The target is inorganic pyrophosphatase, with this sequence: MAAYDAIIEIPKGSHNKYEVDHETGRVFLDRVLFTSFVYPTDYGFFENTLGLDGDPVDVLVLLEYPLFPGVGVSVRPVAVFNMTDDGGSDAKVIAVPAKDPRWAHIQDIDDIPESTRKEIEHFFEHYKDLEPGKWVKTEGWQNAAAAEQIVLDGIEKLKVEGH

The starting design is a 71-residue helical minibinder: SEELLREADRTAANPDLDLKETRRGLYRIWNEAIERGLATEESFDRLVRLLRRHGGSERVVALMRRELERQ

The site is largely acidic, with the target's Glu19, Asp30, Asp53, Asp55, Asp58 and Asp85 facing the binder's helix 2. The loop before that helix meets the target's Lys17, Arg31 and Lys134, while the binder's helix 4 reaches the target's Glu23 and C-terminal region around Leu158 and Glu161. All structures and effects described here come from computational prediction, with no binding measured.

Each step mutates the best design so far and is compared with it. Residues belong to the binder unless identified as the target's.

## Step 1: Lys20 and Glu58

With leucine in place of Lys20 in helix 2 and arginine in place of Glu58 in helix 4, predicted binding is much weaker. The variant cannot be placed reliably on the target. Lys20 normally forms a salt bridge with the target's Asp58 and a hydrogen bond with its Tyr43, neither possible for leucine. Glu58 normally touches the target's Glu23. This step alone cannot separate the two mutations.

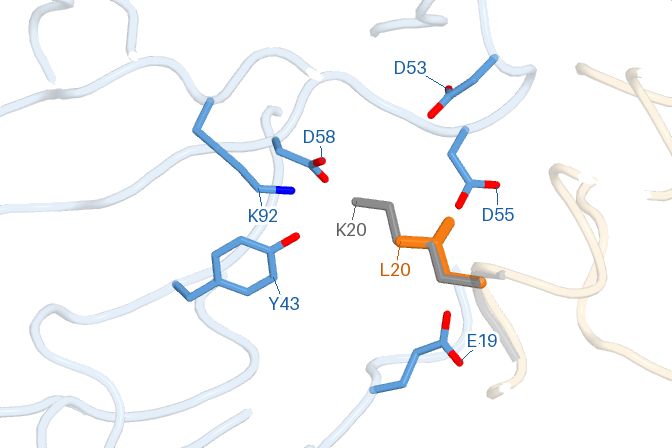
Leucine in place of Lys20, laid onto the earlier pose near the target's Tyr43 and Asp58, with the old side chain gray, the new one orange and target residues blue. Throughout, dashed lines are the polar contacts of just the one model drawn; only those that persist from model to model count as bonds in the text.

## Step 2: Lys20

Arginine in place of Lys20 reduces predicted binding. It keeps the hydrogen bond to the target's Tyr43 and extends its salt bridges to the target's Asp53, Asp55 and Asp90 as well as Asp58. However, the backbones of Pro15 and Asp16 lose their hydrogen bonds to the target's Arg31. The bulkier group may shift the binder enough to offset the added charge pairs.

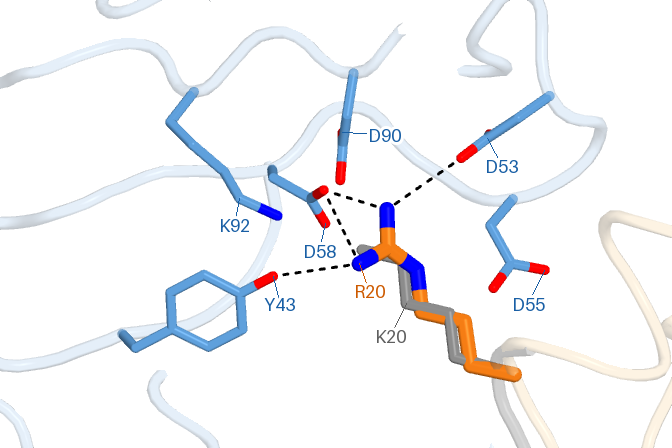
Arginine in place of Lys20, with the target's Tyr43, Asp53, Asp55, Asp58 and Asp90.

## Step 3: Arg24 and Arg28

Helix 2 takes isoleucine in place of Arg24 and methionine in place of Arg28, and the modelled interface deteriorates sharply. No dependable arrangement emerges. Arg24 normally pairs with the target's Asp53 and Asp85 and hydrogen-bonds to its backbone from Gly87 to Ser89, where Arg28 also binds at Gly87. Hydrophobic replacements probably leave these polar groups without partners.

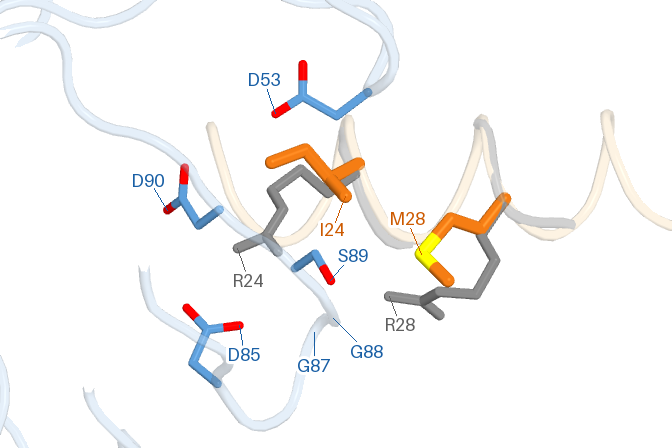
Isoleucine in place of Arg24 and methionine in place of Arg28, laid onto the earlier pose near the target's Asp53, Asp85 and Gly87.

## Step 4: Asp18 and Arg24

Serine in place of Asp18 and glutamate in place of Arg24 make predicted binding far weaker. The binder's position becomes uncertain. Serine cannot keep the loop's salt bridge to the target's Lys17, and glutamate would put negative charge beside the target's Asp53 and Asp85. Repulsion is plausible, though either mutation could contribute.

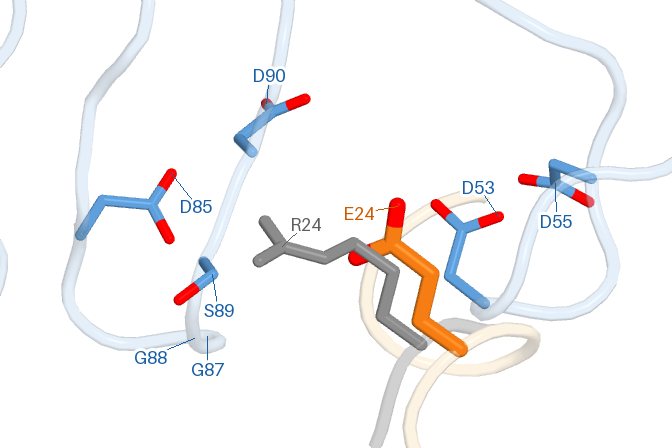
Glutamate in place of Arg24, with the target's Asp53, Asp85 and Gly87 to Asp90.

## Step 5: Glu21 and Arg66

Given isoleucine in place of Glu21 and methionine in place of Arg66, the modelled interface deteriorates greatly. The prediction settles on no trustworthy complex. The mutations remove salt bridges in two regions: from helix 2 to the target's Lys128 and Lys134, and from helix 4 to its Glu161. Their separate costs are unknown.

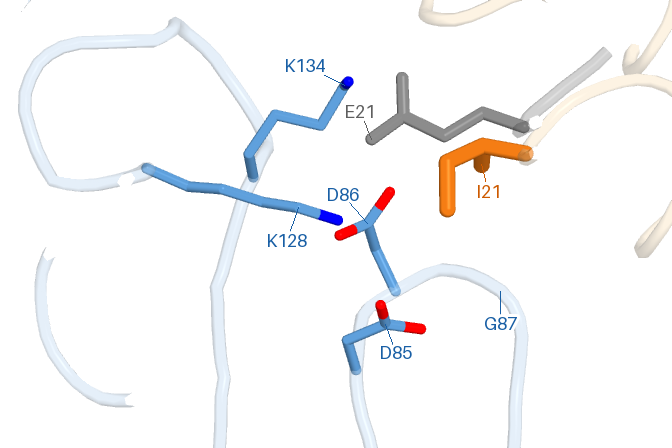
Isoleucine in place of Glu21, with the target's Asp86, Lys128 and Lys134.

## Step 6: Arg23

Lysine in place of Arg23, in helix 2, greatly reduces predicted binding. The binder loses its well-defined placement even though the charge is unchanged. Arg23 bridges the target's Glu19 and Asp55, which suggests that the reach and broad hydrogen-bonding head of arginine are needed to engage both.

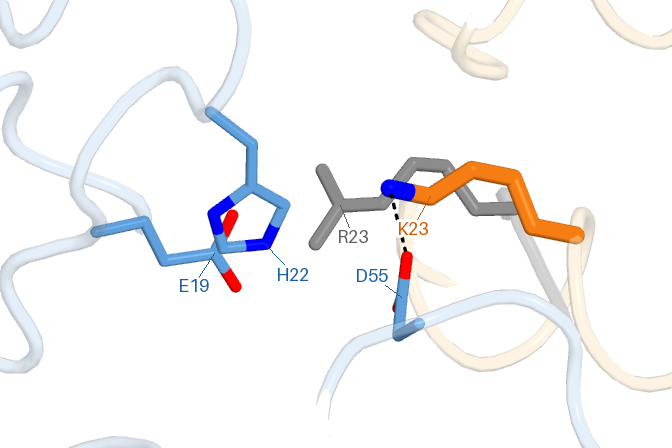
Lysine in place of Arg23, with the target's Glu19, His22 and Asp55.

## Step 7: Glu58

With arginine in place of Glu58, predicted binding is stronger. The residue keeps its backbone hydrogen bond and packing with the target's Glu23 and adds a salt bridge, so an acid facing an acid becomes a complementary pair. Arg52 in helix 3 also pairs with that glutamate, Ser57 rests against it, and Leu63 meets the target's Leu50.

Arg58 is carried forward. Its benefit here points to Leu20 as the likely problem in step 1.

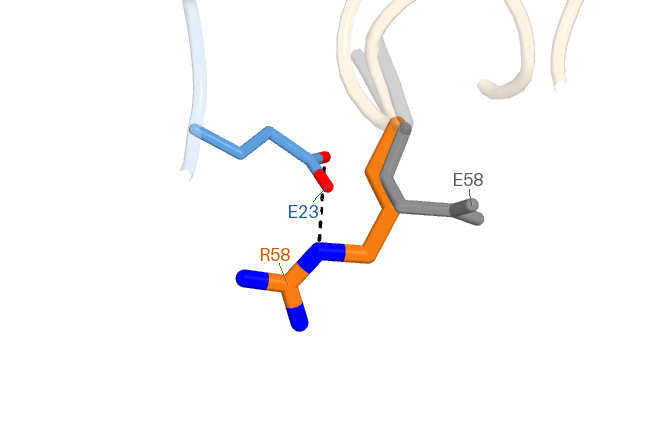
Arginine in place of Glu58, with the target's Glu23.

## Step 8: Tyr27 and Arg59

Phenylalanine in place of Tyr27 and alanine in place of Arg59 improve the modelled interface greatly. The ring in helix 2 still lies against the target's Asp53 and Gly54 without its hydroxyl. In helix 4, Ala59 touches the target's Leu50 and Gly162, whereas arginine leaned on its Leu158. Ala62 and Arg66 gain contacts with the target's His163.

Removing a long side chain may let helix 4 settle against the target's tail, but neither mutation is tested alone. Both are carried forward.

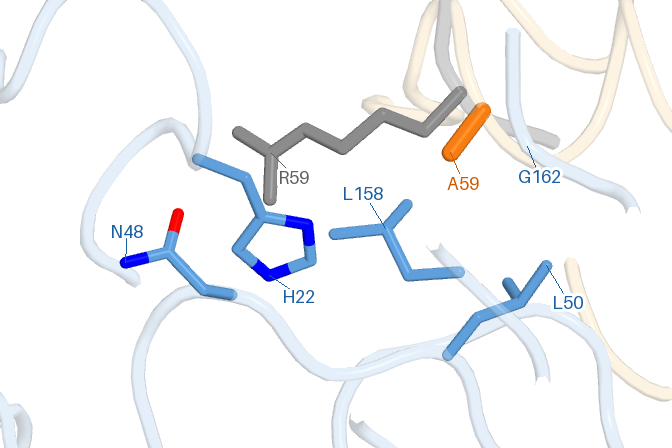
Alanine in place of Arg59, with the target's Leu50, Leu158 and Gly162.

## Step 9: Asp16 and Arg58

Predicted binding with proline in place of Asp16 and glutamine in place of Arg58 is much weaker. No reliable binding geometry remains. The backbone of Asp16 normally hydrogen-bonds to the target's Arg31 and Lys134, and proline may distort that loop. Glutamine also gives up the salt bridge to the target's Glu23.

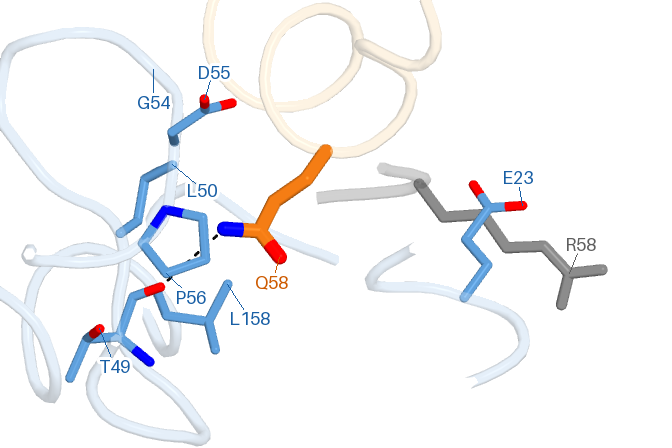
Glutamine in place of Arg58, with target residues including Glu23, Leu50 and Asp55.

## Step 10: Lys20 and Arg52

Glutamate in place of Lys20, together with isoleucine in place of Arg52, weakens predicted binding. Glu20 loses the lysine's bonds and sits near like charges on the target's Asp53, Asp55, Asp58 and Asp90. Ile52 makes no lasting contact where arginine paired with the target's Glu23. Both mutations appear to spoil the charge match.

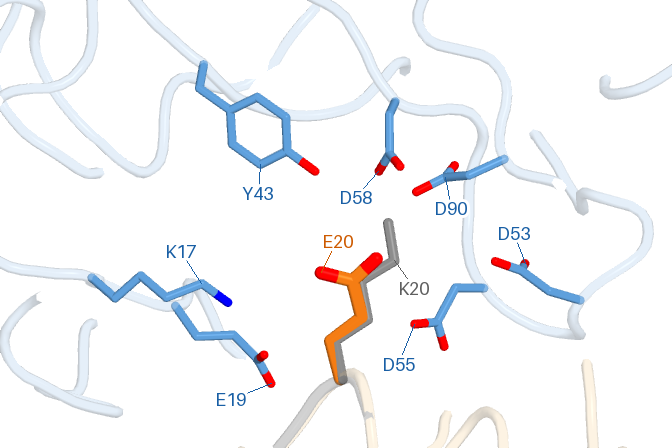
Glutamate in place of Lys20, with the target's Tyr43, Asp53, Asp55, Asp58 and Asp90.

## Step 11: Arg23

The modelled interface, with isoleucine in place of Arg23, deteriorates severely. The complex is again poorly defined. A short, branched hydrocarbon cannot pair with the target's Glu19 or Asp55. Together with the lysine result, this suggests that the position needs arginine's shape as well as its charge.

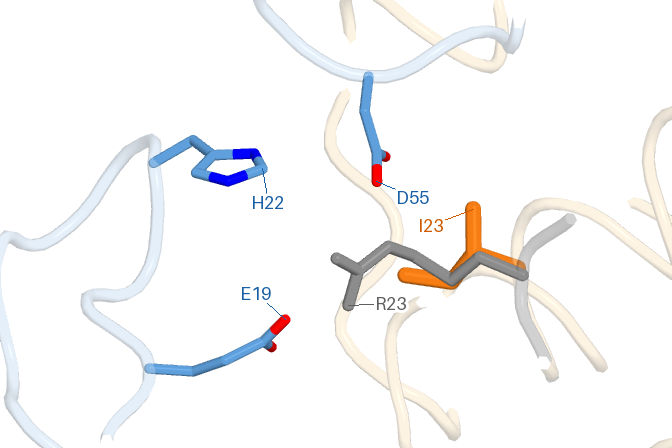
Isoleucine in place of Arg23, laid onto the earlier pose near the target's Glu19, His22 and Asp55.

## Step 12: Glu21 and Ala59

Tyrosine in place of Glu21 and serine in place of Ala59 leave predicted binding greatly reduced. Tyr21 hydrogen-bonds to the target's Asp85, Tyr127 and Lys128, but the salt bridges to its Lys128 and Lys134 are gone. Ser59 still touches the target's Gly162 but leaves its Leu50. The new hydrogen bonds apparently cannot make up for the lost charge pairing and nonpolar contact.

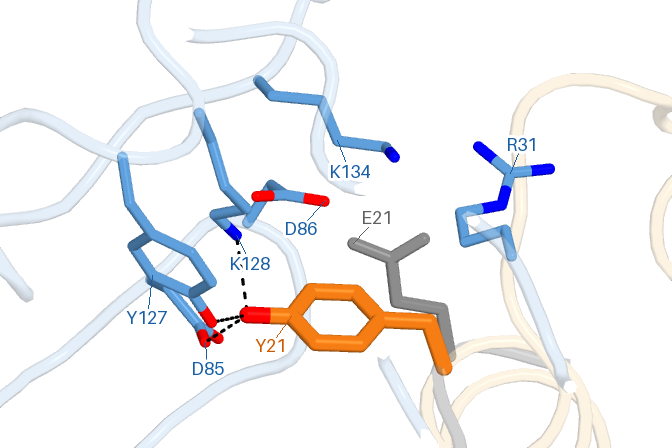
Tyrosine in place of Glu21, with the target's Asp85, Tyr127, Lys128 and Lys134.

## Step 13: Glu21 and Arg66

With alanine in place of Glu21 and lysine in place of Arg66, the modelled interface deteriorates. Ala21 has no stable target partner, and Asp16 loses its backbone hydrogen bond to the target's Arg31. Lys66 preserves the arginine's contacts with the target's Glu161 and His163 and adds a hydrogen bond to the backbone of its Val160. The missing glutamate therefore seems the likelier cause, although it is not isolated.

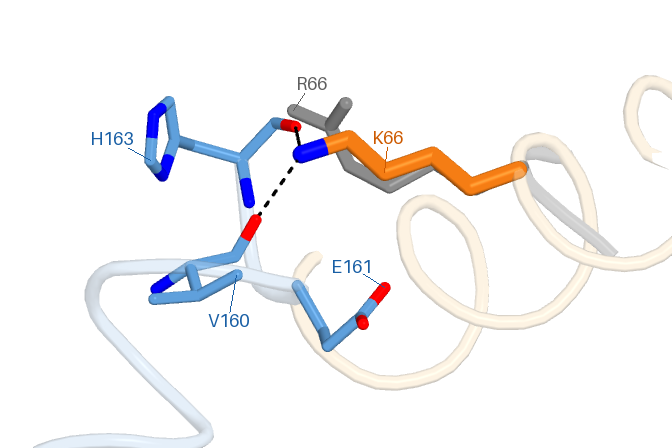
Lysine in place of Arg66, with the target's Val160, Glu161 and His163.

## Step 14: Asp16 and Leu17

The loop takes tyrosine in place of Asp16 and asparagine in place of Leu17, and predicted binding is improved. Tyr16 lies against the target's Phe34, Glu131 and Pro132 while keeping the backbone hydrogen bond to its Lys134. The backbone bond to the target's Arg31 passes from position 16 to Asn17, where leucine made only glancing contact. Arg24 also gains a salt bridge to the target's Asp53, though it loses a hydrogen bond to the target's Gly87.

The ring plausibly covers nonpolar surface that aspartate left unused, but the gain belongs to the pair. Both mutations are carried forward.

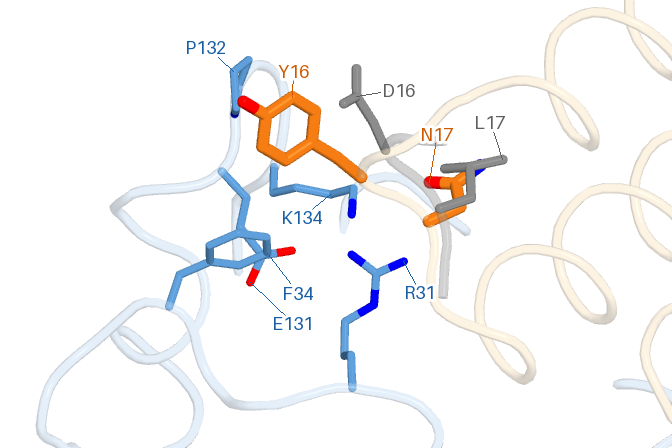
Tyrosine in place of Asp16 and asparagine in place of Leu17, with the target's Arg31, Phe34, Glu131, Pro132 and Lys134.

## Step 15: Pro15 and Arg24

Tyrosine in place of Pro15 and phenylalanine in place of Arg24 weaken predicted binding drastically. The binder has no convincing placement. Phenylalanine cannot reproduce the salt bridges to the target's Asp53 and Asp85, and losing proline may loosen the loop at the target's Arg31. Every replacement of Arg24 has fared this way, though always alongside another mutation.

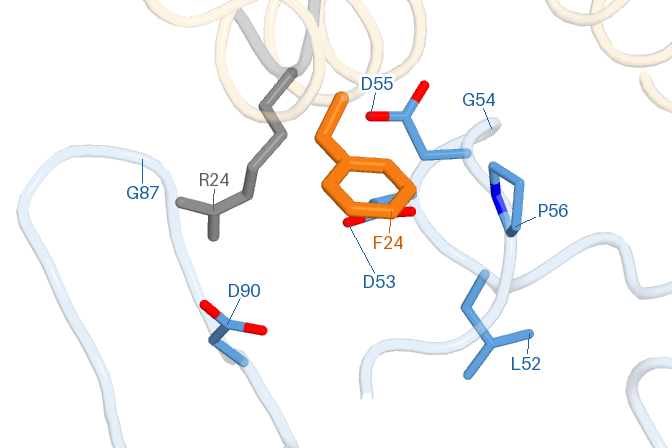
Phenylalanine in place of Arg24, laid onto the earlier pose near the target's Asp53, Gly87 and Asp90.

## Step 16: Phe27 and Arg70

With alanine in place of Phe27 and lysine in place of Arg70, predicted binding is much reduced. Alanine only grazes the target's Asp53, where the ring covered both that residue and Gly54. Lys70, in helix 4, does not sustain the arginine's salt bridge to the target's Glu161. Arg24 also loses contacts with the target's Asp53, Ser89 and Asp90, so the ring may help hold this neighbouring network in position.

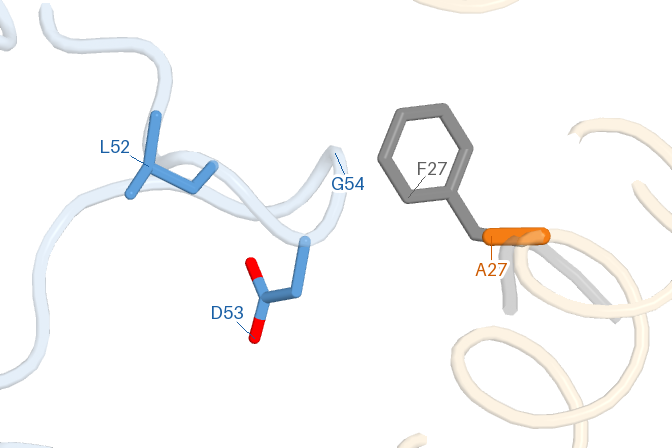
Alanine in place of Phe27, with the target's Leu52, Asp53 and Gly54.

## Step 17: Asp18 and Glu21

Glutamine in place of Asp18 and tyrosine in place of Glu21 give weaker predicted binding. Gln18 touches the target's Lys17 without the former salt bridge. Tyr21 bonds to the target's Asp86 and Gly87 instead of pairing with its Lys128 and Lys134. Pro15, Tyr16 and Lys20 each lose a hydrogen bond to the target, suggesting that the two acids help align this region.

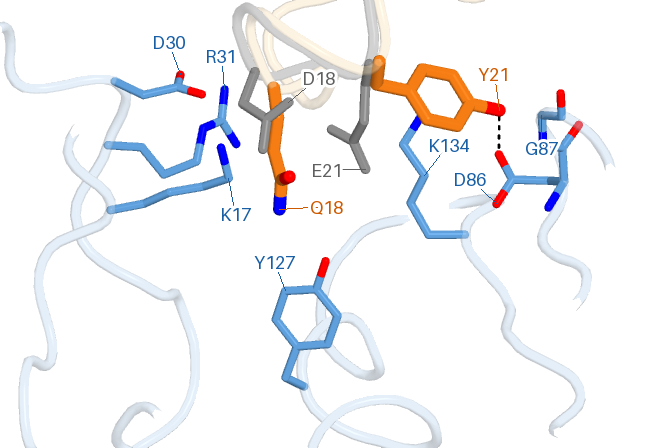
Tyrosine in place of Glu21 and glutamine in place of Asp18, with the target's Lys17, Arg31, Asp86, Gly87 and Lys134.

## The resulting design

The best design overall comes from step 14 and carries Tyr16, Asn17, Phe27, Arg58 and Ala59. Its interface is modelled with confidence, and its predicted binding is much stronger than that of the starting design.

Its sequence is: SEELLREADRTAANPYNDLKETRRGLFRIWNEAIERGLATEESFDRLVRLLRRHGGSRAVVALMRRELERQ

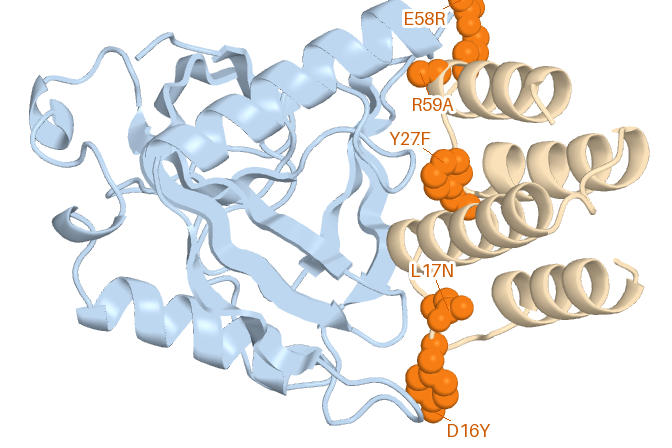
The final complex, with the target pale blue, the binder pale orange and the side chains that differ from the start as orange spheres.

## What this target wants

The predictions favor a basic helix 2 against the target's acidic groups. Lys20 pairs with the target's Asp58, Arg23 with its Glu19 and Asp55, and Arg24 with its Asp53 and Asp85. Side-chain shape matters too, since exchanging lysine and arginine at either 20 or 23 weakens predicted binding. Arginine is also favored at 58, beside the target's Glu23, although in the final model that salt bridge comes from Arg52.

Evidence for the remaining positions comes from paired mutations. It favors acids at 18 and 21 facing the target's lysines, an aromatic ring at 27 over the target's Asp53 and Gly54, and tyrosine at 16 against its Phe34 and Pro132, accompanied by Asn17. Along the target's tail, it favors a small alanine at 59, with Arg66 and Arg70 retained beside the target's Glu161.

The predictions argue against hydrophobic or acidic replacements in the basic core, shrinking the ring at 27, and trading salt bridges for neutral hydrogen bonds. Extra contacts at one residue are a poor guide when the loop loses its backbone bonds to the target's Arg31.